Q: How does a binder grip an exposed strand that mixes charged side chains with a tryptophan?

A: It can pair with the strand's backbone, but must also accommodate opposite charges and an aromatic ring close together. That is the problem at this site on a DUF1349 domain-containing protein. All structures and outcomes here are computed predictions, not assay results.

Q: The target sequence is: MRNDFRWINEPQSWERKENSLTVTTDEKTDFWNTTWYGFKKFSGHIYGCDVTGNFTFQVKVKANFTKLYDQAGIMVMTDEDHWLKSGIEYNDGAPAIGSVLSLGHSDWATGVFPGSADLFWMRLTRKGDSLRLQYSADGEIWPLLRVAHFPVGEKCTVGVMCCTPERGGLLVQFEDFSLSEPLDKELHDLS

The starting 63-residue minibinder is: ERDIRRFRIADGDMIEVEYDEDIDGTSDEVAARALAYVENGLMTSDEDLVGSMIIRREPARRR

Predicted structure:
């Protein structure tokens, strides 16, 4: 499973061990398409693999978010115009849990992350043209963050992402990569 | 499976070190040794075996 992961926008410094990936972000990296600001960026780091059909992808994330828009989490994509990123993003002096869906233009949703943001989990389930996005502060309870329409065909790339739009040098550690058959649980089931 | 450390050096080339942390040391330690090996002009090819470490040097890509 991990052997077929690859970089999109390989960072200038990273390391991989059996159960972890550690990344130092490059300067002024971002993912955004047009909405509100008028610019398009696809320079953030993605470490992912190609998947056909339905799946659940899960990962543990560790980082010390300190500057505006520092971010780390998960990515699902088919190309630079069709993707969803989700995770912690540092906004207005605090870590926020959020997502950006881009289907030609970015759609950003943000919320308050409960607890310490230096360690968290992300879980993404694909069911046909739908994405189910969950996070966890403890690895045990998985609040539903978003359900999104993502009608991009059967094949996509799924993995982790990180970037720092206003600086470089954020250290992000991803652990416990899991790619499996899709979870068959009701949307209200937070386990 | 062996640990991997990759980093870009000042001339734009990427250095890759394939290593075993239990034998060769931490990621930062192997990076420092690989950098010294490259900077002292010791590479004999684009891939050298140095003890149990494998050091690879990739040329900078065009922009």
């Amino acid at each position: 499973m991990r052997n077929d992961f690859r970089w999109i926008n390989e960072p200038q410094s990273w390391e991989r061990k059996e159960n972890s990936l550690t990344v130092t972000t490059d300067e002024k990296t971002d993912f955004w398409n047009t909405t509100w600001y008028g610019f398009k960026k696809f320079s953030g780091h993605i470490y992912g693999c190609d998947v056909t059909g339905n799946f659940t992808f899960q990962v543990k994330v560790k980082a010390n978010f300190t500057k505006l828009y520092d971010q780390a989490g998960i990515m699902v994509m088919t190309d630079e115009d069709h993707w969803l990123k989700s995770g912690i993003e540092y906004n207005d002096g605090a870590p926020a849990i959020g997502s950006v869906l881009s289907l030609g233009h970015s759609d950003w949703a943000t919320g308050v992350f409960p607890g310490s943001a230096d360690l968290f989990w992300m879980r993404l389930t694909r069911k046909g043209d739908s994405l189910r996005l969950q996070y966890s502060a403890d690895g045990e309870i998985w609040p539903l963050l978003r359900v999104a329409h993502f009608p991009v065909g059967e094949k996509c790339t799924v993995g982790v992402m990180c970037c720092t739009p206003e600086r470089g040098g954020l250290l992000v550690q991803f652990e416990d990569f899991s790619l499996s058959e899709p979870l068959d649980k009701e949307l209200h089931d937070l386990s | 499976e062996r640990d991997i450390r990759r980093f870009r050096i000042a001339d734009g080339d990427m250095i890759e070190v394939e290593y075993d942390e239990d034998i060769d040391g931490t990621s930062d330690e192997v990076a420092a040794r690989a950098l010294a090996y490259v900077e002292n002009g010791l590479m004999t090819s684009d891939e050298d075996l140095v003890g149990s470490m494998i050091i690879r040097r990739e040329p900078a890509r065009r922009r």

How do they meet?

A: The binder's first strand runs along target residues 12 to 16. Binder I4, R6 and R8 form backbone hydrogen bonds with target R16, W14 and Q12, respectively. Salt bridges join binder E1 to target R16, binder R6 to target E10, and binder E21 to target K17. Each candidate mutates the binder and is compared with the parent sequence, the best design so far.

Q: What does D3->E do in the first strand?

A: It is predicted to be strongly deleterious. D3 only grazes target R16, K17 and E18, and with glutamate no reliable binding mode emerges. A longer acid might suit the basic neighbours, but it may also approach target E18.

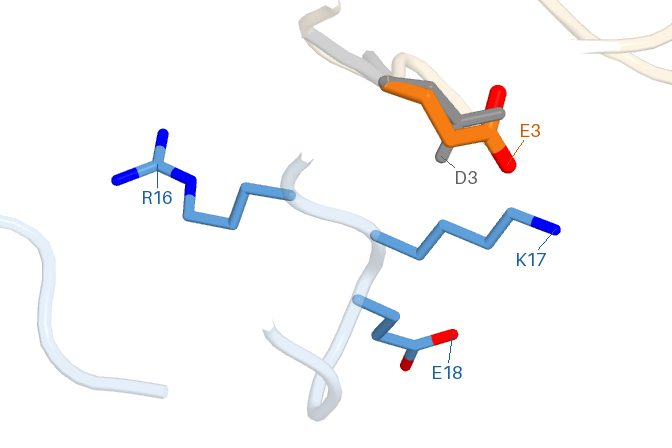
D3->E beside target R16, K17 and E18, with the old side chain gray, the new one orange and target residues blue. Each close-up shows one of several predicted models, with close polar atoms joined by dashes; some don't hold up in repeat predictions, and the text doesn't count them.

Q: And D3->N?

A: This mutation is predicted to be beneficial. N3 rests against target K17, although binder Y19 loses its hydrogen bond to that lysine. Shedding the charge while keeping aspartate's size may allow the closer fit. This becomes the parent sequence.

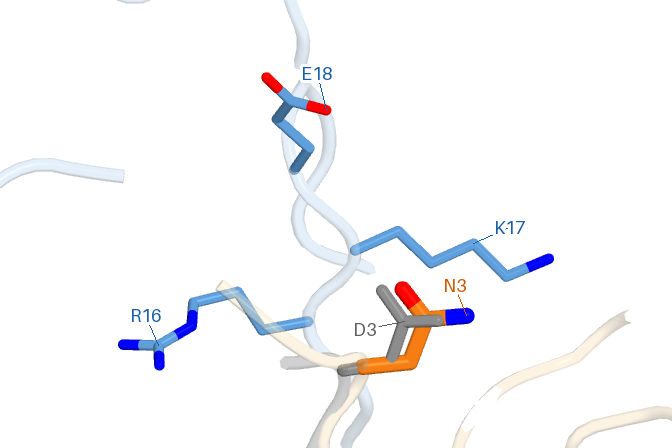
D3->N with target R16, K17 and E18.

Q: What about R6->F, midway along the strand?

A: The prediction is strongly deleterious. R6 pairs with target E10 and lies against target W14. Phenylalanine could in principle stack on tryptophan, but cannot form the salt bridge, and the complex becomes uncertain.

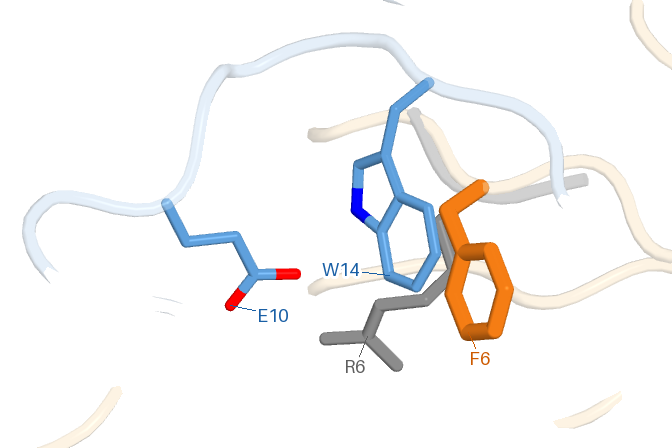
R6->F with target E10 and W14.

Q: How do N3->Y and M14->Q fare together?

A: They are predicted to be highly deleterious. N3 sits against target K17, while binder M14, in the second strand, brushes target E10, P11 and Q12. The candidate has no dependable placement, and either mutation could be responsible.

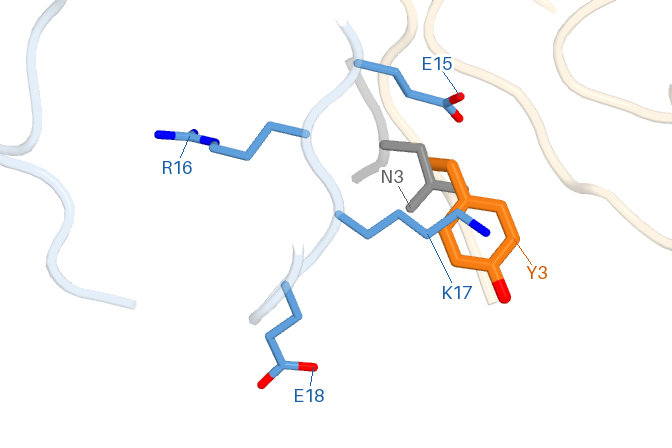
N3->Y with target E15, R16, K17 and E18.

Q: What happens with I4->Q?

A: It is predicted to be deleterious. In the parent sequence, I4 packs against target W14 and R16. Glutamine keeps the backbone pairing and the W14 contact, but trades packing on R16 for a hydrogen bond. An exposed polar bond probably compensates poorly for isoleucine's nonpolar surface.

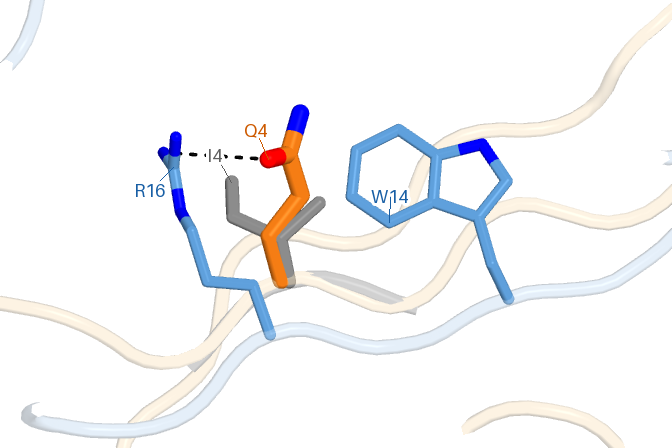
I4->Q with target W14 and R16.

Q: And R6->I?

A: A strongly deleterious effect is predicted, with no trustworthy docking. Isoleucine generally suits strands, but offers target E10 no charge and may cover target W14 less well than arginine does.

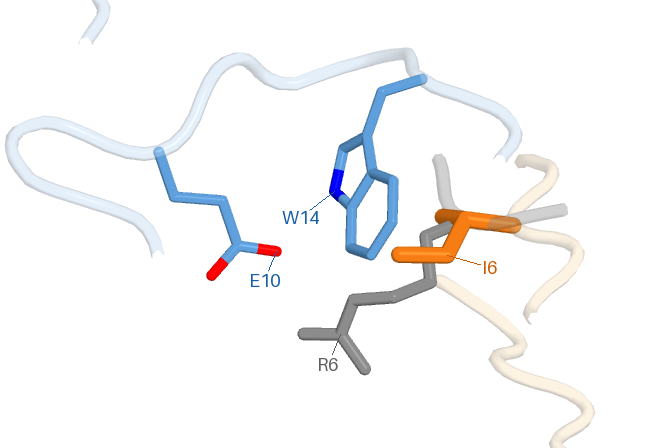
R6->I with target E10 and W14.

Q: What of E1->L with R6->E?

A: The pair is predicted to be severely deleterious, and the binder's position is unresolved. Leucine at the N-terminus cannot form the salt bridge to target R16, while glutamate would face target E10 with a like charge. Their separate costs are unknown.

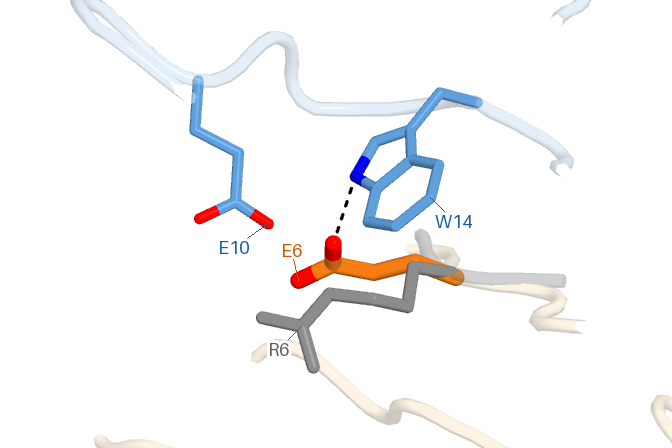
R6->E with target E10 and W14.

Q: How does R6->H do?

A: It is predicted to be strongly deleterious, leaving no credible complex. Histidine is shorter than arginine and mostly uncharged, so it probably cannot both engage target E10 and lie against target W14.

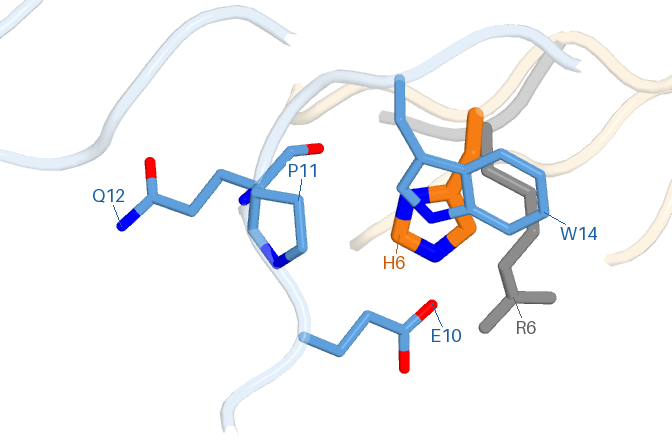
R6->H with target E10, P11, Q12 and W14.

Q: And E1->D with R6->Q?

A: This candidate is predicted to be highly deleterious, again without a reliable placement. Aspartate shortens the acid that reached target R16, and glutamine removes the charge facing target E10. The latter fits the other position 6 results, though it is not isolated here.

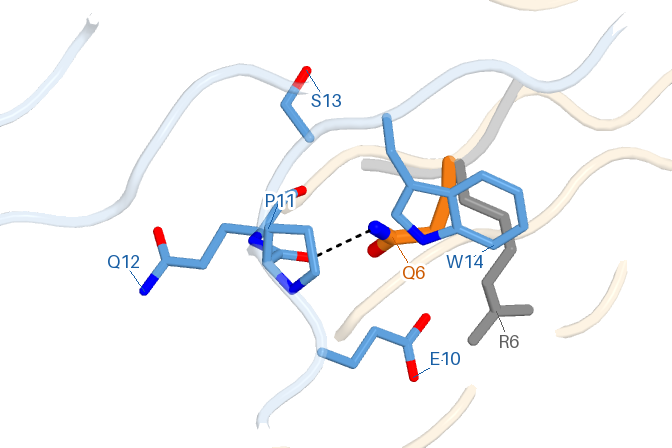
R6->Q with target E10, P11, Q12, S13 and W14.

Q: Further along the strand, what does R8->G do?

A: The mutation is predicted to be strongly deleterious. The backbone bond to target Q12 survives, but side-chain packing there disappears. Binder E1 and I4 lose their side-chain contacts with target R16, while binder R6 and M14 gain packing on target E10 and Q12, respectively. Glycine's flexibility may also loosen the strand.

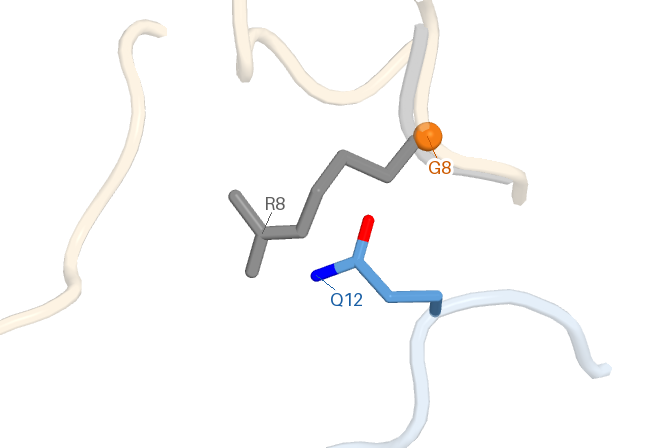
R8->G with target Q12.

Q: And R8->K?

A: That is predicted to be neutral, so the parent sequence stays. Lysine preserves both the backbone bond and the packing with target Q12, suggesting that another long, basic side chain will serve. Binder E1's salt bridge to target R16 disappears without evident cost.

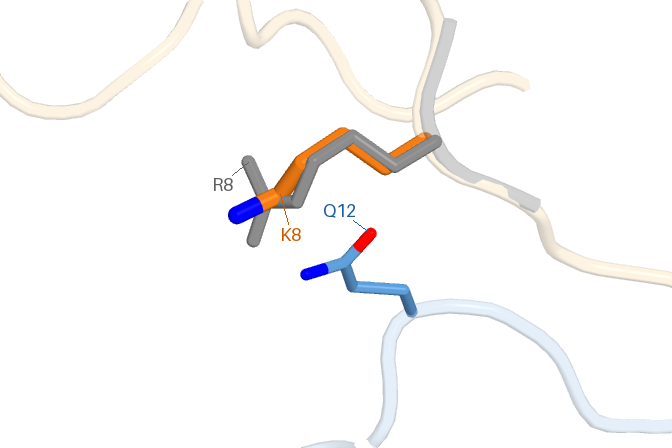
R8->K with target Q12.

Q: What follows from N3->H?

A: A strongly deleterious outcome is predicted. Histidine still lies against target K17, but binder E21 loses its salt bridge to that lysine. Binder E1 leaves target R16 for K17 and E18. The larger ring may disturb the surrounding charge pairs.

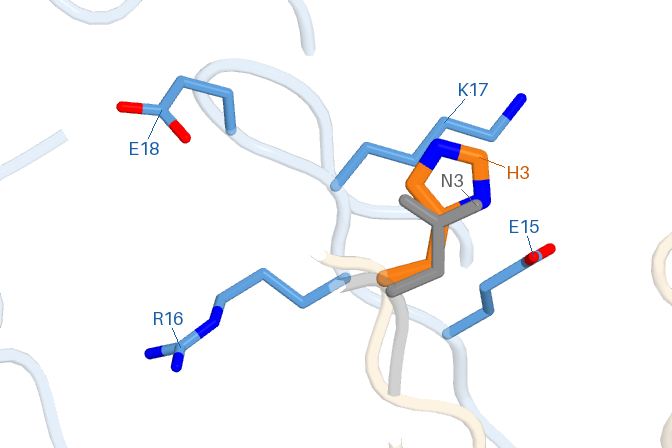
N3->H with target E15, R16, K17 and E18.

Q: What about N3->L?

A: Leucine here is predicted to be highly deleterious. It also contacts target K17, yet the salt bridges from binder E1 and E21 vanish, as does I4's packing on target R16. New contacts, binder E1 with target K17 and binder Y19 with target E15, do not compensate. Since leucine is near asparagine in size, polarity probably matters too.

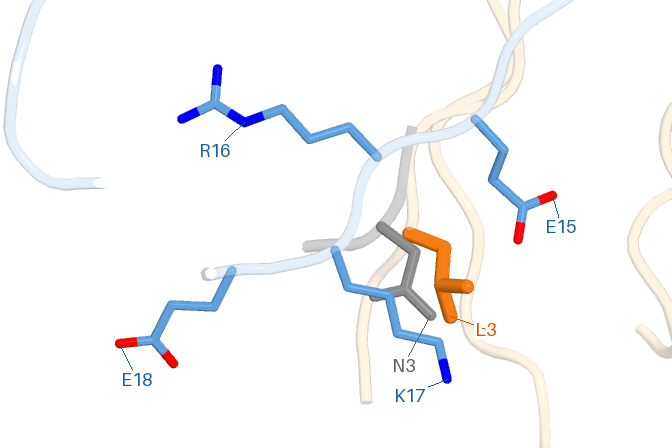
N3->L with target E15, R16, K17 and E18.

Q: How about E1->M with L42->Q?

A: Together they are predicted to be beneficial, and both enter the parent sequence. Methionine replaces the salt bridge to target R16 with packing, perhaps along arginine's hydrocarbon stem. Binder position 42, in a loop, has no persistent target contact before or after. Neither mutation can be credited alone.

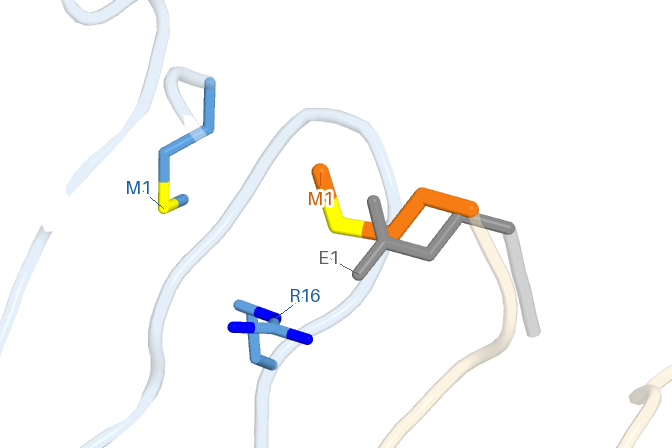
E1->M with the target's M1 and R16.

Q: And M1->Q with R6->M?

A: The combination is predicted to be strongly deleterious. Glutamine gives up packing on target R16, merely skimming it and the target's own M1 and N3. Binder M6 retains the backbone bond and packing with target W14, but lacks the salt bridge to target E10. Either loss could contribute.

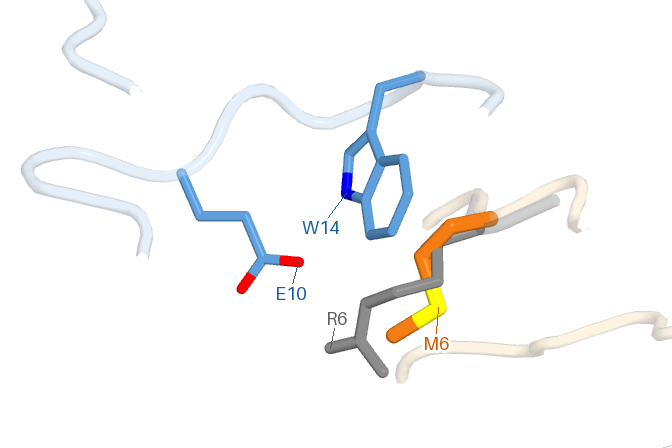
R6->M with target E10 and W14.

Q: What do R5->F and E21->V do?

A: They are predicted to be severely deleterious. In the parent sequence, R5 lies against target E15, and E21, in a loop, pairs with target K17. With a rigid ring introduced and that acid removed, no convincing complex forms, and the effects cannot be separated.

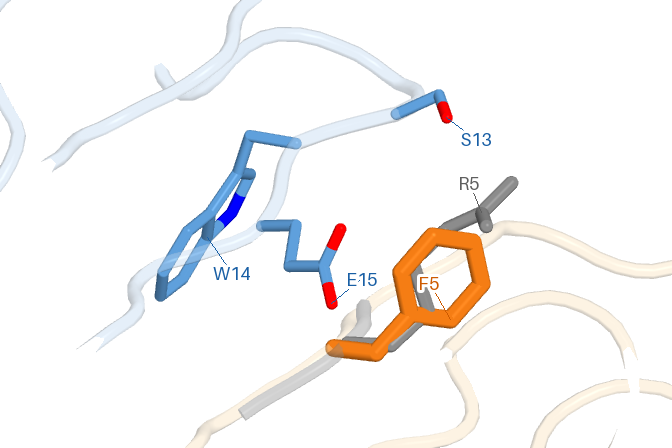
R5->F with target S13, W14 and E15.

Q: What about M1->W with R6->V?

A: This pair is predicted to be deleterious. Tryptophan leaves target R16 and only grazes target E18. Valine keeps the backbone bond and packing with target W14 but loses the salt bridge to target E10, while binder M14 settles against target Q12. The contacts do not explain why this costs less than other position 6 candidates.

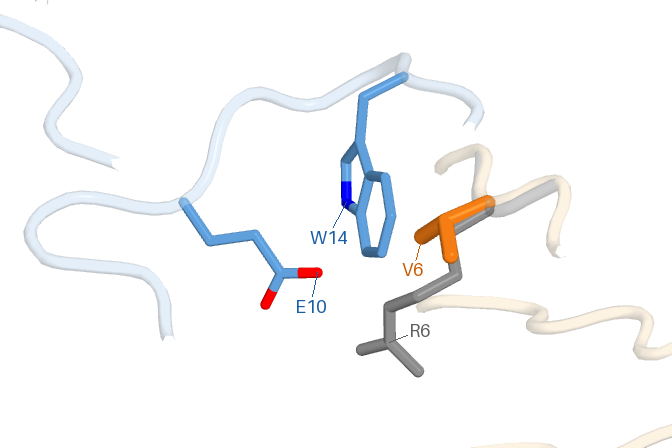
R6->V with target E10 and W14.

Q: And R5->M?

A: It is predicted to be beneficial and is carried forward. Methionine packs against target E15 as arginine did. Binder Y19 gains a hydrogen bond to target E15, binder S27 in the first helix gains one to target K17, and binder M1 now packs on target E18. Arginine had no salt bridge here to lose, and a slimmer, flexible side chain may let its neighbours approach.

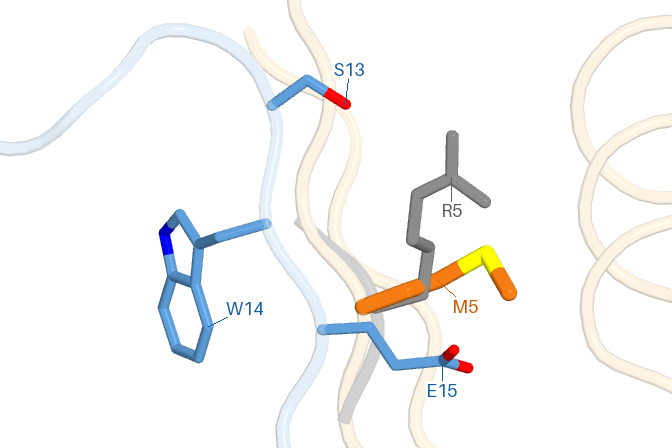
R5->M with target S13, W14 and E15.

Q: Which design is best overall?

A: The one carrying E1->M, D3->N, R5->M and L42->Q. It is predicted to bind far better than the start, with a confidently modelled interface.

Its sequence is: MRNIMRFRIADGDMIEVEYDEDIDGTSDEVAARALAYVENGQMTSDEDLVGSMIIRREPARRR

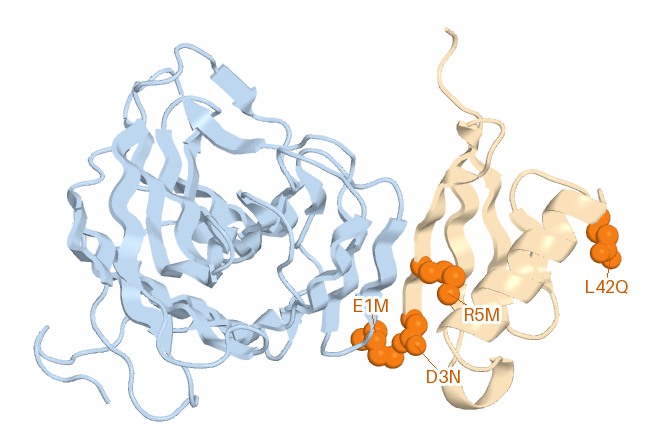
The final complex, target pale blue and binder pale orange, with side chains that differ from the start as orange spheres.

Q: What does this target want from a binder?

A: The predictions favor a strand whose positions 4, 6 and 8 pair with the backbone of target R16, W14 and Q12. They favor isoleucine over glutamine at 4, arginine at 6 to engage target E10 and W14, and arginine or lysine at 8. Position 3 suits small, neutral, polar asparagine against target K17, and position 5 suits methionine against target E15. Binder Y19 and S27 hydrogen-bond to target E15, while S27 and acidic E21 hold target K17. Methionine at 1 is supported only alongside glutamine at 42.

They disfavor replacing R6, putting glycine at 8, or placing an acid, a ring or leucine at 3.